# Sequence variants of a minibinder against a putative oxidoreductase

The binder covered a surface near the C-terminus of its target, a putative oxidoreductase, where helices and loops presented a mixture of hydrophobic and charged side chains. All structures and binding effects described here, however plausible, were computed rather than measured.

Target sequence: MNPPIEDWSGKRVWLLGASSGIGAALGRLLLARGARVAFSARNAARLAEVAGDGERALVLPCDAADHASLQAAWEKLLLAWGGVDVALYVAGDYLPMRAWDLDVERARQMIDINFAGAVSFAACVVPQLLRQGGGQIGFVASVAGYRGLPKSLIYGPTKAALINFAEALYLDLQAKGIGVRVINPGFVATPLTAKNDFAMPALLTPEQAAQETIDGFAGSAFEIHFPKRFTRVVKLLAHLPYRIYFPLLRRFVDR

Starting binder, 63 residues: MTLKEVKRSLARLEAALRRAGYDDDDPEVKRLLQEFFDALEEKLQEIIREYQENGLKWDNEDN

Here is the predicted structure of the unmutated complex.
């Protein structure tokens, strides 16, 4: 089980993927809760807009797909703060892809942002958390990572990889007093989810997803998932035998 | 319809599959498969509608 966080005042939080969507909403909410927040993403101007002018906001542009860039941003954070209390990998890209339109270059880019960048992020953060003897690392995955879905030909696998990676990190780090979280939202209304044209509606705004994420940290669970009635049903679906699962998915796709 | 009722429908389908030797063309299997799909679809539509109408407060009301 993970250490709960109920009071964010003074917590040092690093958010990678913080220029839009859930990451931007989460960063603003954490600032409002009194945290110190470092905002990282590629677009420096967008980060500055999201972070605002407050003294508790630190803007650290970097490219999640470029390990050296990510390492440099991490080193600046260490210089400014001496450590971190919560590090969250929120970066993600979604491109619907069918088997007949498989684009290897776009697939590799999605793998780099959605998964390889998270590995780089953990490589920076985990040694520091071990030195501190505390703190937490987390990854925003998705319910789409639970099981294969139409149009998630690459996206789904990258989110499944994040979930599995977070599980392995939890097994290694839990006894050392370091928290590990995976955040699995249902579909959120963002520019990314606007490309989704099957019967999986956007259920949350980015602000609602950010609030659910913060509320999840007040508990001790490894998995923060929401909204719960929806995600419980999706978990039921994810455990169906293939002879039931595939006809079921065909039914929803054909509508 | 409740999630528990959806799970019972699934359990009946799985039992029928075992009795039929996993023959997908067995009439009882086909009937129970449709019943499960209908129950699941109804539950999902209810959940989506409730979140659209009541927001995340509904998760806290123990439904």
């Amino acid at each position: 089980m993970n250490p709960p966080i109920e009071d964010w005042s003074g917590k040092r939080v690093w958010l990678l993927g913080a220029s839009s969507g859930i990451g931007a909403a989460l960063g603003r909410l954490l600032l409002a809760r009194g945290a110190r927040v470092a905002f990282s993403a590629r677009n420096a101007a967008r980060l500055a807009e999201v972070a605002g002018d407050g003294e508790r906001a630190l803007v650290l542009p970097c490219d999640a797909a470029d390990h050296a860039s990510l390492q440099a941003a991490w080193e600046k954070l260490l210089l400014a703060w001496g450590g971190v209390d919560v590090a969250l990998y929120v970066a993600g890209d979604y491109l619907p892809m069918r088997a007949w339109d498989l684009d290897v270059e776009r697939a590799r880019q999605m793998i780099d942002i959605n998964f390889a960048g998270a590995v780089s992020f953990a490589a920076c953060v985990v040694p520091q958390l071990l030195r501190q003897g505390g703190g937490q690392i987390g990854f925003v995955a998705s319910v789409a990572g639970y099981r294969g879905l139409p149009k998630s030909l690459i996206y789904g696998p990258t989110k499944a990889a994040l979930i599995n990676f977070a599980e392995a990190l939890y097994l290694d780090l839990q006894a050392k007093g370091i928290g590990v979280r995976v955040i699995n939202p249902g579909f959120v209304a963002t520019p990314l989810t606007a490309k989704n044209d099957f019967a999986m509606p956007a259920l949350l705004t980015p602000e609602q997803a950010a609030q659910e994420t913060i509320d999840g940290f007040a508990g001790s669970a490894f998995e923060i998932h929401f909204p719960k009635r929806f995600t419980r049903v999706v978990k039921l679906l994810a455990h169906l035998p293939y002879r039931i699962y595939f006809p079921l998915l065909r039914r929803f796709v054909d509508r | 319809m409740t999630l528990k009722e959806v799970k019972r429908s699934l359990a009946r389908l799985e039992a029928a599959l075992r009795r039929a030797g996993y023959d997908d063309d067995d009439p009882e299997v086909k009937r129970l498969l449709q019943e499960f799909f209908d129950a699941l679809e109804e539950k999902l539509q209810e959940i989506i509608r409730e979140y659209q109408e009541n927001g995340l407060k509904w998760d806290n009301e123990d439904n």

Each variant was compared with the parent sequence, meaning the best design up to that point. Edits always refer to the binder.

## p.Leu3Val

In helix 1, p.Leu3Val was predicted to be deleterious. Leu3 had only grazed target Arg232, Val233 and Leu236, and the variant could not be placed reliably. Such light contacts explained little, although valine's β-branched side chain may have suited the helix less well.

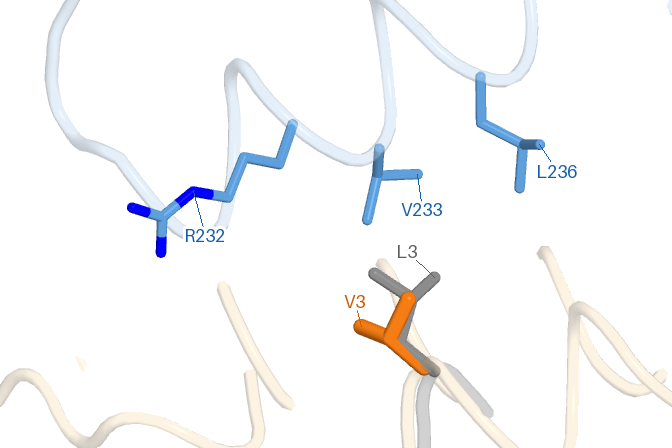
The p.Leu3Val site, with the old side chain in gray, the new one in orange, and target Arg232, Val233 and Leu236 in blue. Only one of the repeated predictions is pictured each time, with dashes for its possible hydrogen bonds; the discussion ignores those that don't recur across predictions.

## p.Tyr51Ile + p.Asn63Trp

The pair p.Tyr51Ile + p.Asn63Trp was expected to hurt. Tyr51, in helix 2, had rested against target Pro227 and Arg229 and hydrogen-bonded to the latter's backbone, while the terminal Asn63 had no stable partner. The variant had no dependable binding mode. Isoleucine lacks tyrosine's ring and hydroxyl, a plausible cost, but neither edit was tested alone.

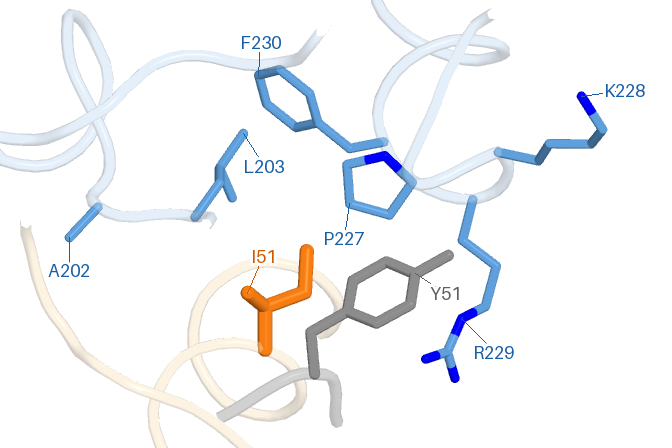
The p.Tyr51Ile edit near target Leu203, Pro227, Arg229 and Phe230.

## p.Asp24Trp

In the loop between the helices, p.Asp24Trp was predicted to be damaging. Asp24 had formed a salt bridge with target Arg243, which bulky, uncharged tryptophan could not reproduce. That loss was a likely cause, though the variant's placement was too uncertain to show new contacts.

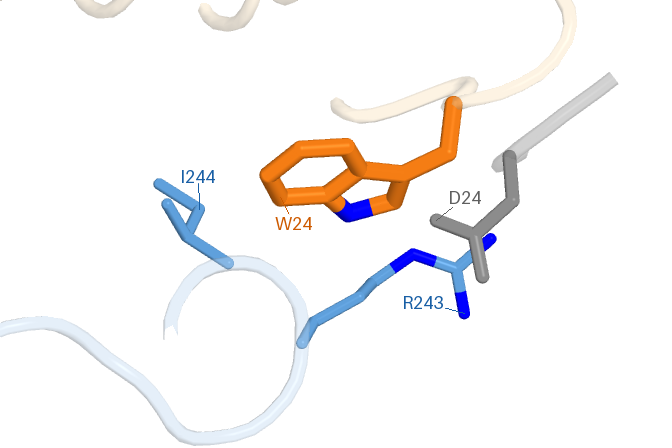
The p.Asp24Trp edit beside target Arg243 and Ile244.

## p.Asn63Asp

At the C-terminus, p.Asn63Asp was predicted to be beneficial and was carried forward. Where asparagine had made no lasting contact, aspartate brushed target Arg229, and binder Asp59 gained a hydrogen bond to that arginine's backbone. The added negative charge may have drawn the tail toward this basic residue.

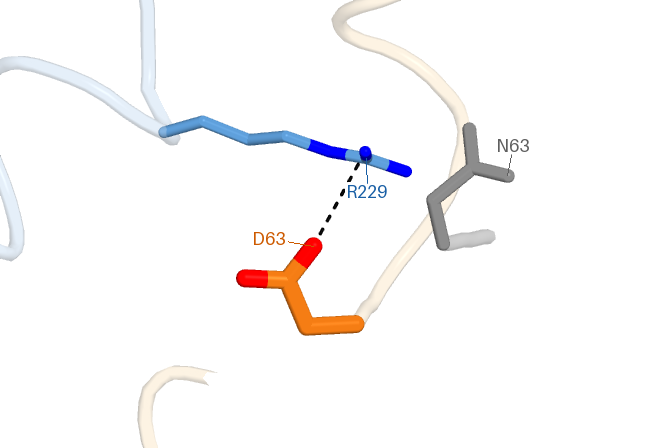
The p.Asn63Asp edit with target Arg229.

## p.Glu46Gln

The helix 2 edit p.Glu46Gln was predicted to be neutral and was not kept. Glu46 had no regular partner, and glutamine only skimmed target Arg229. Binder Lys43 also came near that like-charged arginine, with no evident net cost.

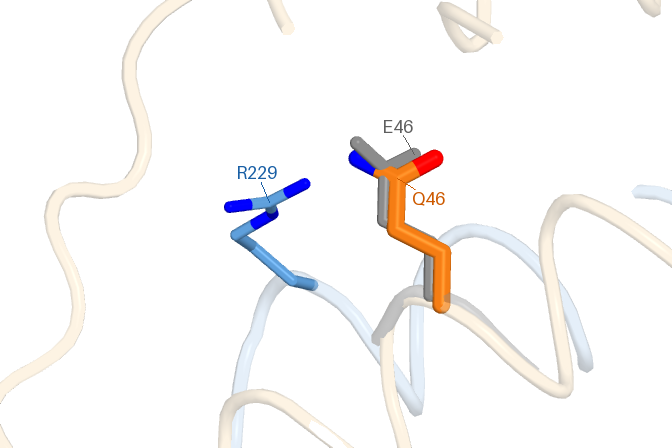
Target Arg229 and the p.Glu46Gln edit.

## p.Phe37Ala

Truncation by p.Phe37Ala was predicted to be tolerated, leaving the parent sequence unchanged. Phe37, in helix 2, had covered target Pro247, Leu248 and Arg251, whereas alanine reached only Arg251. Binder Lys7 also lost contact with target Leu236, and binder Gln34 its hydrogen bond to Arg251. However, binder Leu33 now leaned on Pro247, perhaps compensating.

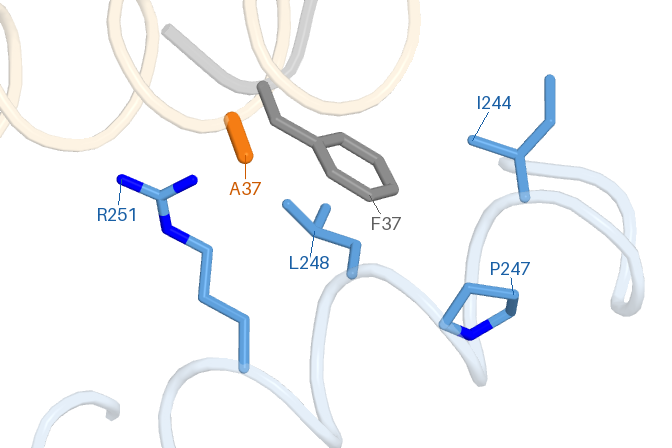
The p.Phe37Ala edit facing target Pro247, Leu248 and Arg251.

## p.Leu3Thr + p.Asp24Trp

Together, p.Leu3Thr + p.Asp24Trp were predicted to be strongly deleterious. No trustworthy complex emerged. The edits removed the acid that had paired with target Arg243 and put a polar, β-branched residue where leucine had grazed target Arg232, Val233 and Leu236. The drop exceeded that for p.Asp24Trp alone, suggesting an added cost from threonine, although the parent sequence also differed.

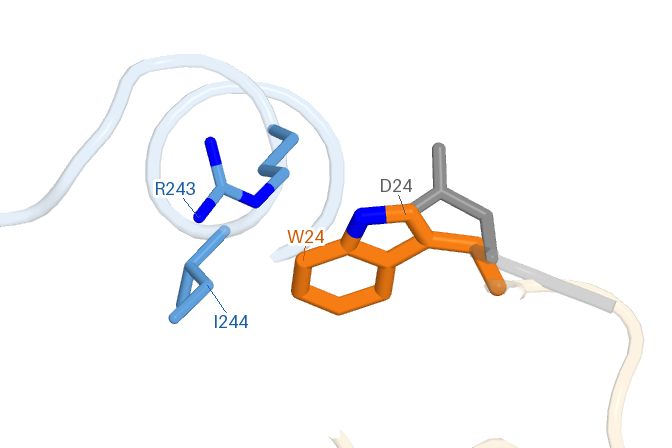
The p.Asp24Trp edit of this pair, with target Arg243 and Ile244.

## p.Leu40Phe + p.Ile47Val

In helix 2, p.Leu40Phe + p.Ile47Val was expected to help greatly, and both edits entered the parent sequence. Leu40 had contacted target Leu237 and Leu248. Phenylalanine kept these and extended to Val233, Leu236 and Phe252. Val47 retained isoleucine's contacts with target Arg229 and Phe230, while binder Tyr51 newly reached Phe230.

The broad aromatic ring plausibly filled the hydrophobic patch more completely, and the smaller valine may have made room for Tyr51. No variant separated their contributions.

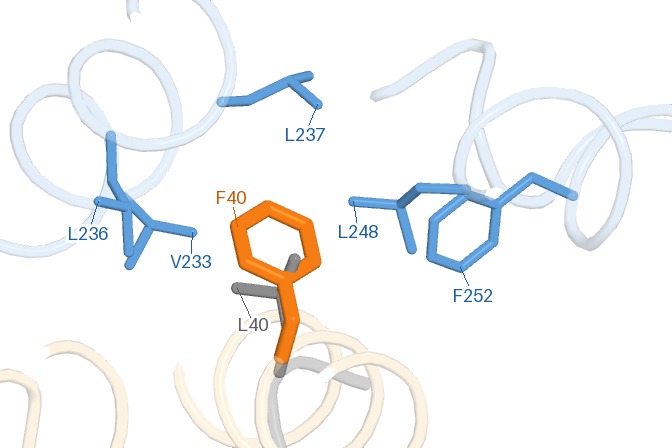
The p.Leu40Phe edit among target Val233, Leu236, Leu237, Leu248 and Phe252.

## p.Glu61Lys

Reversing a tail charge with p.Glu61Lys was predicted to be neutral, so glutamate stayed. Both residues hydrogen-bonded to target Arg229 through their own backbone, which may explain why the side chain mattered little. Binder Trp58 lost its backbone bond to that arginine without an apparent penalty.

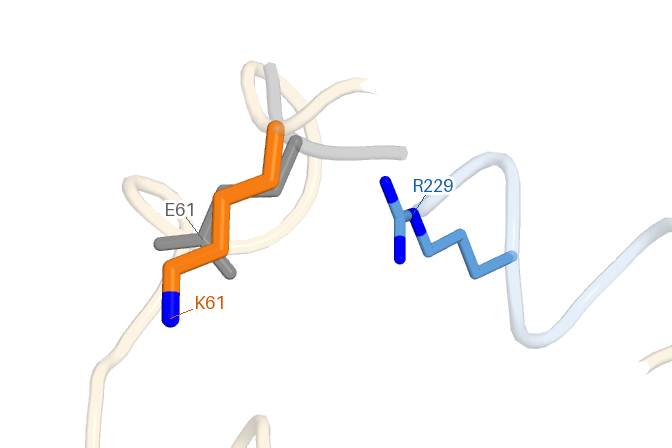
The p.Glu61Lys edit next to target Arg229.

## p.Glu41Lys + p.Asp62Leu

The variant p.Glu41Lys + p.Asp62Leu was predicted to be severely damaging. Glu41, in helix 2, had formed salt bridges with target Arg251 and Arg255. Lysine stayed against target Phe252 but paired with target Asp197 instead, and binder Asp38 lost its own bridge to Arg251. In the tail, Leu62 lay against target Arg229, replacing aspartate's backbone hydrogen bond.

Disruption of the charge network was a likely cause, though the tail edit may have shared the blame.

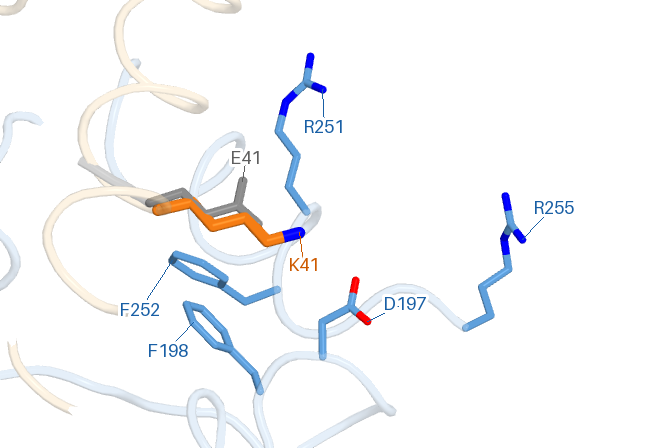
The p.Glu41Lys edit with target Asp197, Arg251, Phe252 and Arg255.

## p.Trp58Ala

The tail edit p.Trp58Ala was expected neither to help nor to hurt, and the parent sequence stood. Alanine preserved the backbone hydrogen bond to target Arg229 but gave up the ring's packing there. Binder Leu56 and Asp59 lost contact with target Pro227, and Asp59 also with target Lys228. A new salt bridge from binder Glu50 to Arg229 may have offset these losses, despite binder Lys43 approaching the same positive charge.

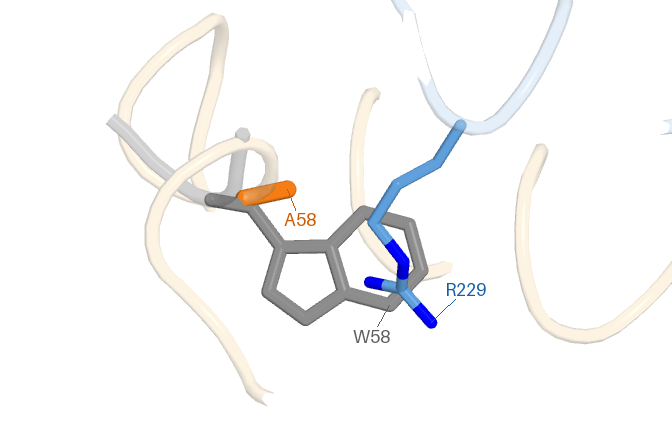
The p.Trp58Ala edit alongside target Arg229.

## p.Glu46Gln with Phe40 and Val47

Repeated on the updated parent sequence, p.Glu46Gln was again predicted to be neutral and was left out. Neither side chain engaged the target consistently, as befitted a peripheral position.

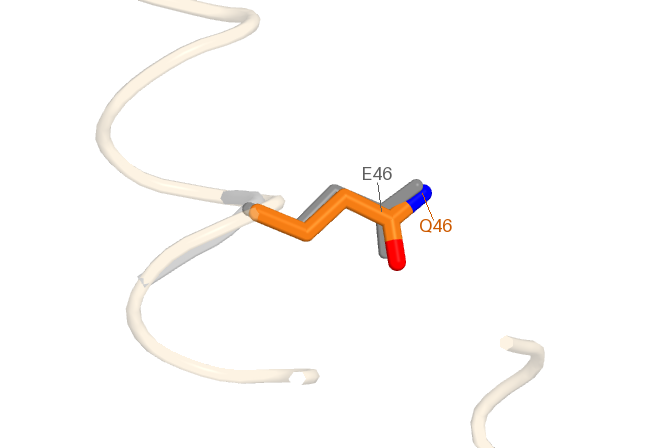
The p.Glu46Gln edit, with no target residue near enough to draw.

## p.Phe36Val + p.Tyr51Phe + p.Glu61Asp

Combining p.Phe36Val + p.Tyr51Phe + p.Glu61Asp was expected to hurt badly. The variant could not be positioned with confidence. Valine shrank a helix 2 side chain that had nestled against target Leu240 and Ile244, and Phe51 lacked the hydroxyl for bonding to the backbone of target Arg229. Either loss seemed likelier to matter than the conservative edit at position 61, which had tolerated lysine, but none was isolated.

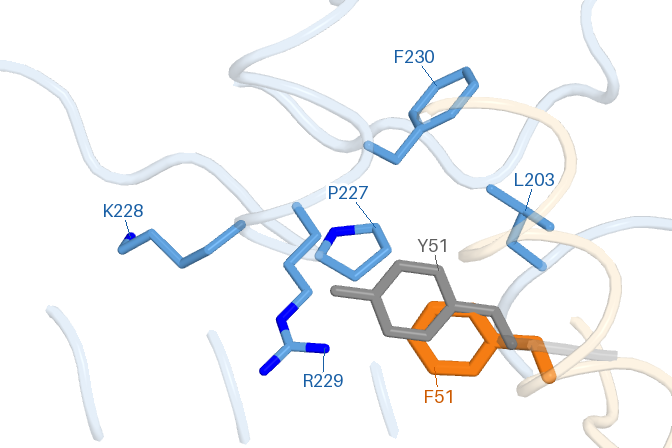
The p.Tyr51Phe edit, with the variant overlaid on the earlier design's pose, near target Pro227, Arg229 and Phe230.

## p.Asp62Glu

Lengthening a tail acid with p.Asp62Glu was predicted to be tolerated, and the edit was not adopted. Both the negative charge and the backbone hydrogen bond to target Arg229 survived, probably leaving the interaction much as before.

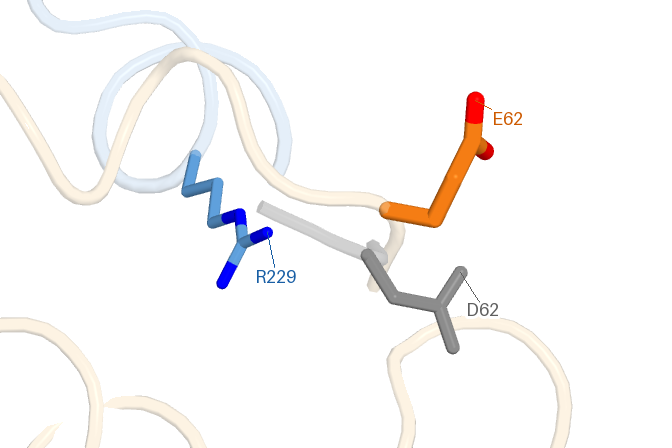
The p.Asp62Glu edit shown with target Arg229.

## p.Leu33Arg + p.Glu50Asp + p.Trp58Ala

The set p.Leu33Arg + p.Glu50Asp + p.Trp58Ala was predicted to be advantageous and was retained. In helix 2, Leu33 had lightly touched target Ile244, whereas arginine found no steady partner. Asp50 formed a salt bridge with target Arg229 that Glu50 had lacked in the parent sequence. Ala58 kept its backbone bond to Arg229 without tryptophan's packing. As before, binder Lys43 neared Arg229, and binder Leu56 and Asp59 left target Pro227.

Since p.Trp58Ala alone had been neutral, the gain presumably required at least one of the other edits. The salt bridge was an incomplete explanation, because Glu50 had also formed one in that neutral variant.

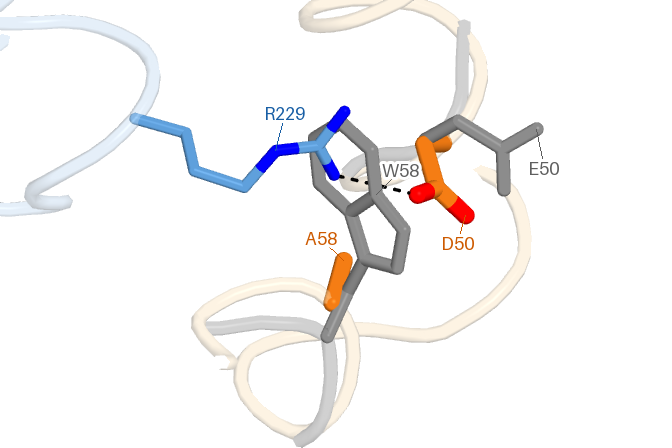
The p.Trp58Ala and p.Glu50Asp edits around target Arg229.

## The best design and what the predictions favored

The best design carried p.Leu33Arg + p.Leu40Phe + p.Ile47Val + p.Glu50Asp + p.Trp58Ala + p.Asn63Asp. It was predicted to be far better than the starting binder, and its interface was modelled with confidence.

Final sequence: MTLKEVKRSLARLEAALRRAGYDDDDPEVKRLRQEFFDAFEEKLQEVIRDYQENGLKADNEDD

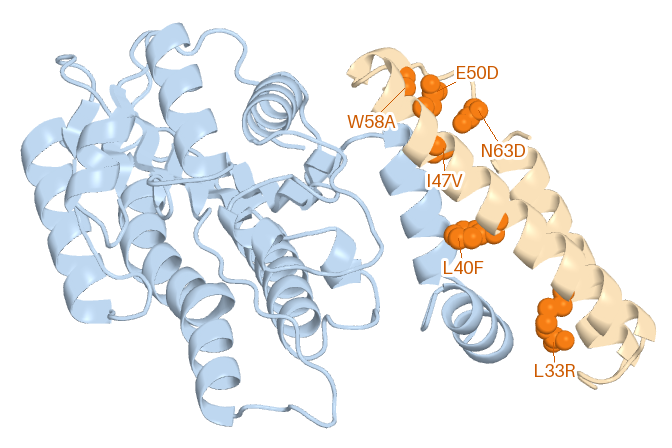
The whole final complex, with the target in pale blue, the binder in pale orange and side chains that differ from the start as orange spheres.

The predictions favored a hydrophobic face on binder helix 2: Phe40 across the target patch around Leu237 and Leu248, Phe36 against target Leu240 and Ile244, and Val47 and Tyr51 by target Phe230, with the tyrosine also hydrogen-bonding to the target backbone. Support for these residues came from combined edits.

Around that face, they favored acids opposite the target's arginines: Asp24 for Arg243, Asp38 and Glu41 for Arg251, Glu41 also for Arg255, and Asp50 and Asp63 for Arg229. Binder positions 37, 46, 58, 61 and 62 tolerated the single edits tried. The changes to avoid were replacing Asp24 with a bulky neutral residue, putting a β-branched residue at position 3 and, with less certain attribution, reversing the charge of Glu41, shrinking Phe36 or removing the hydroxyl of Tyr51.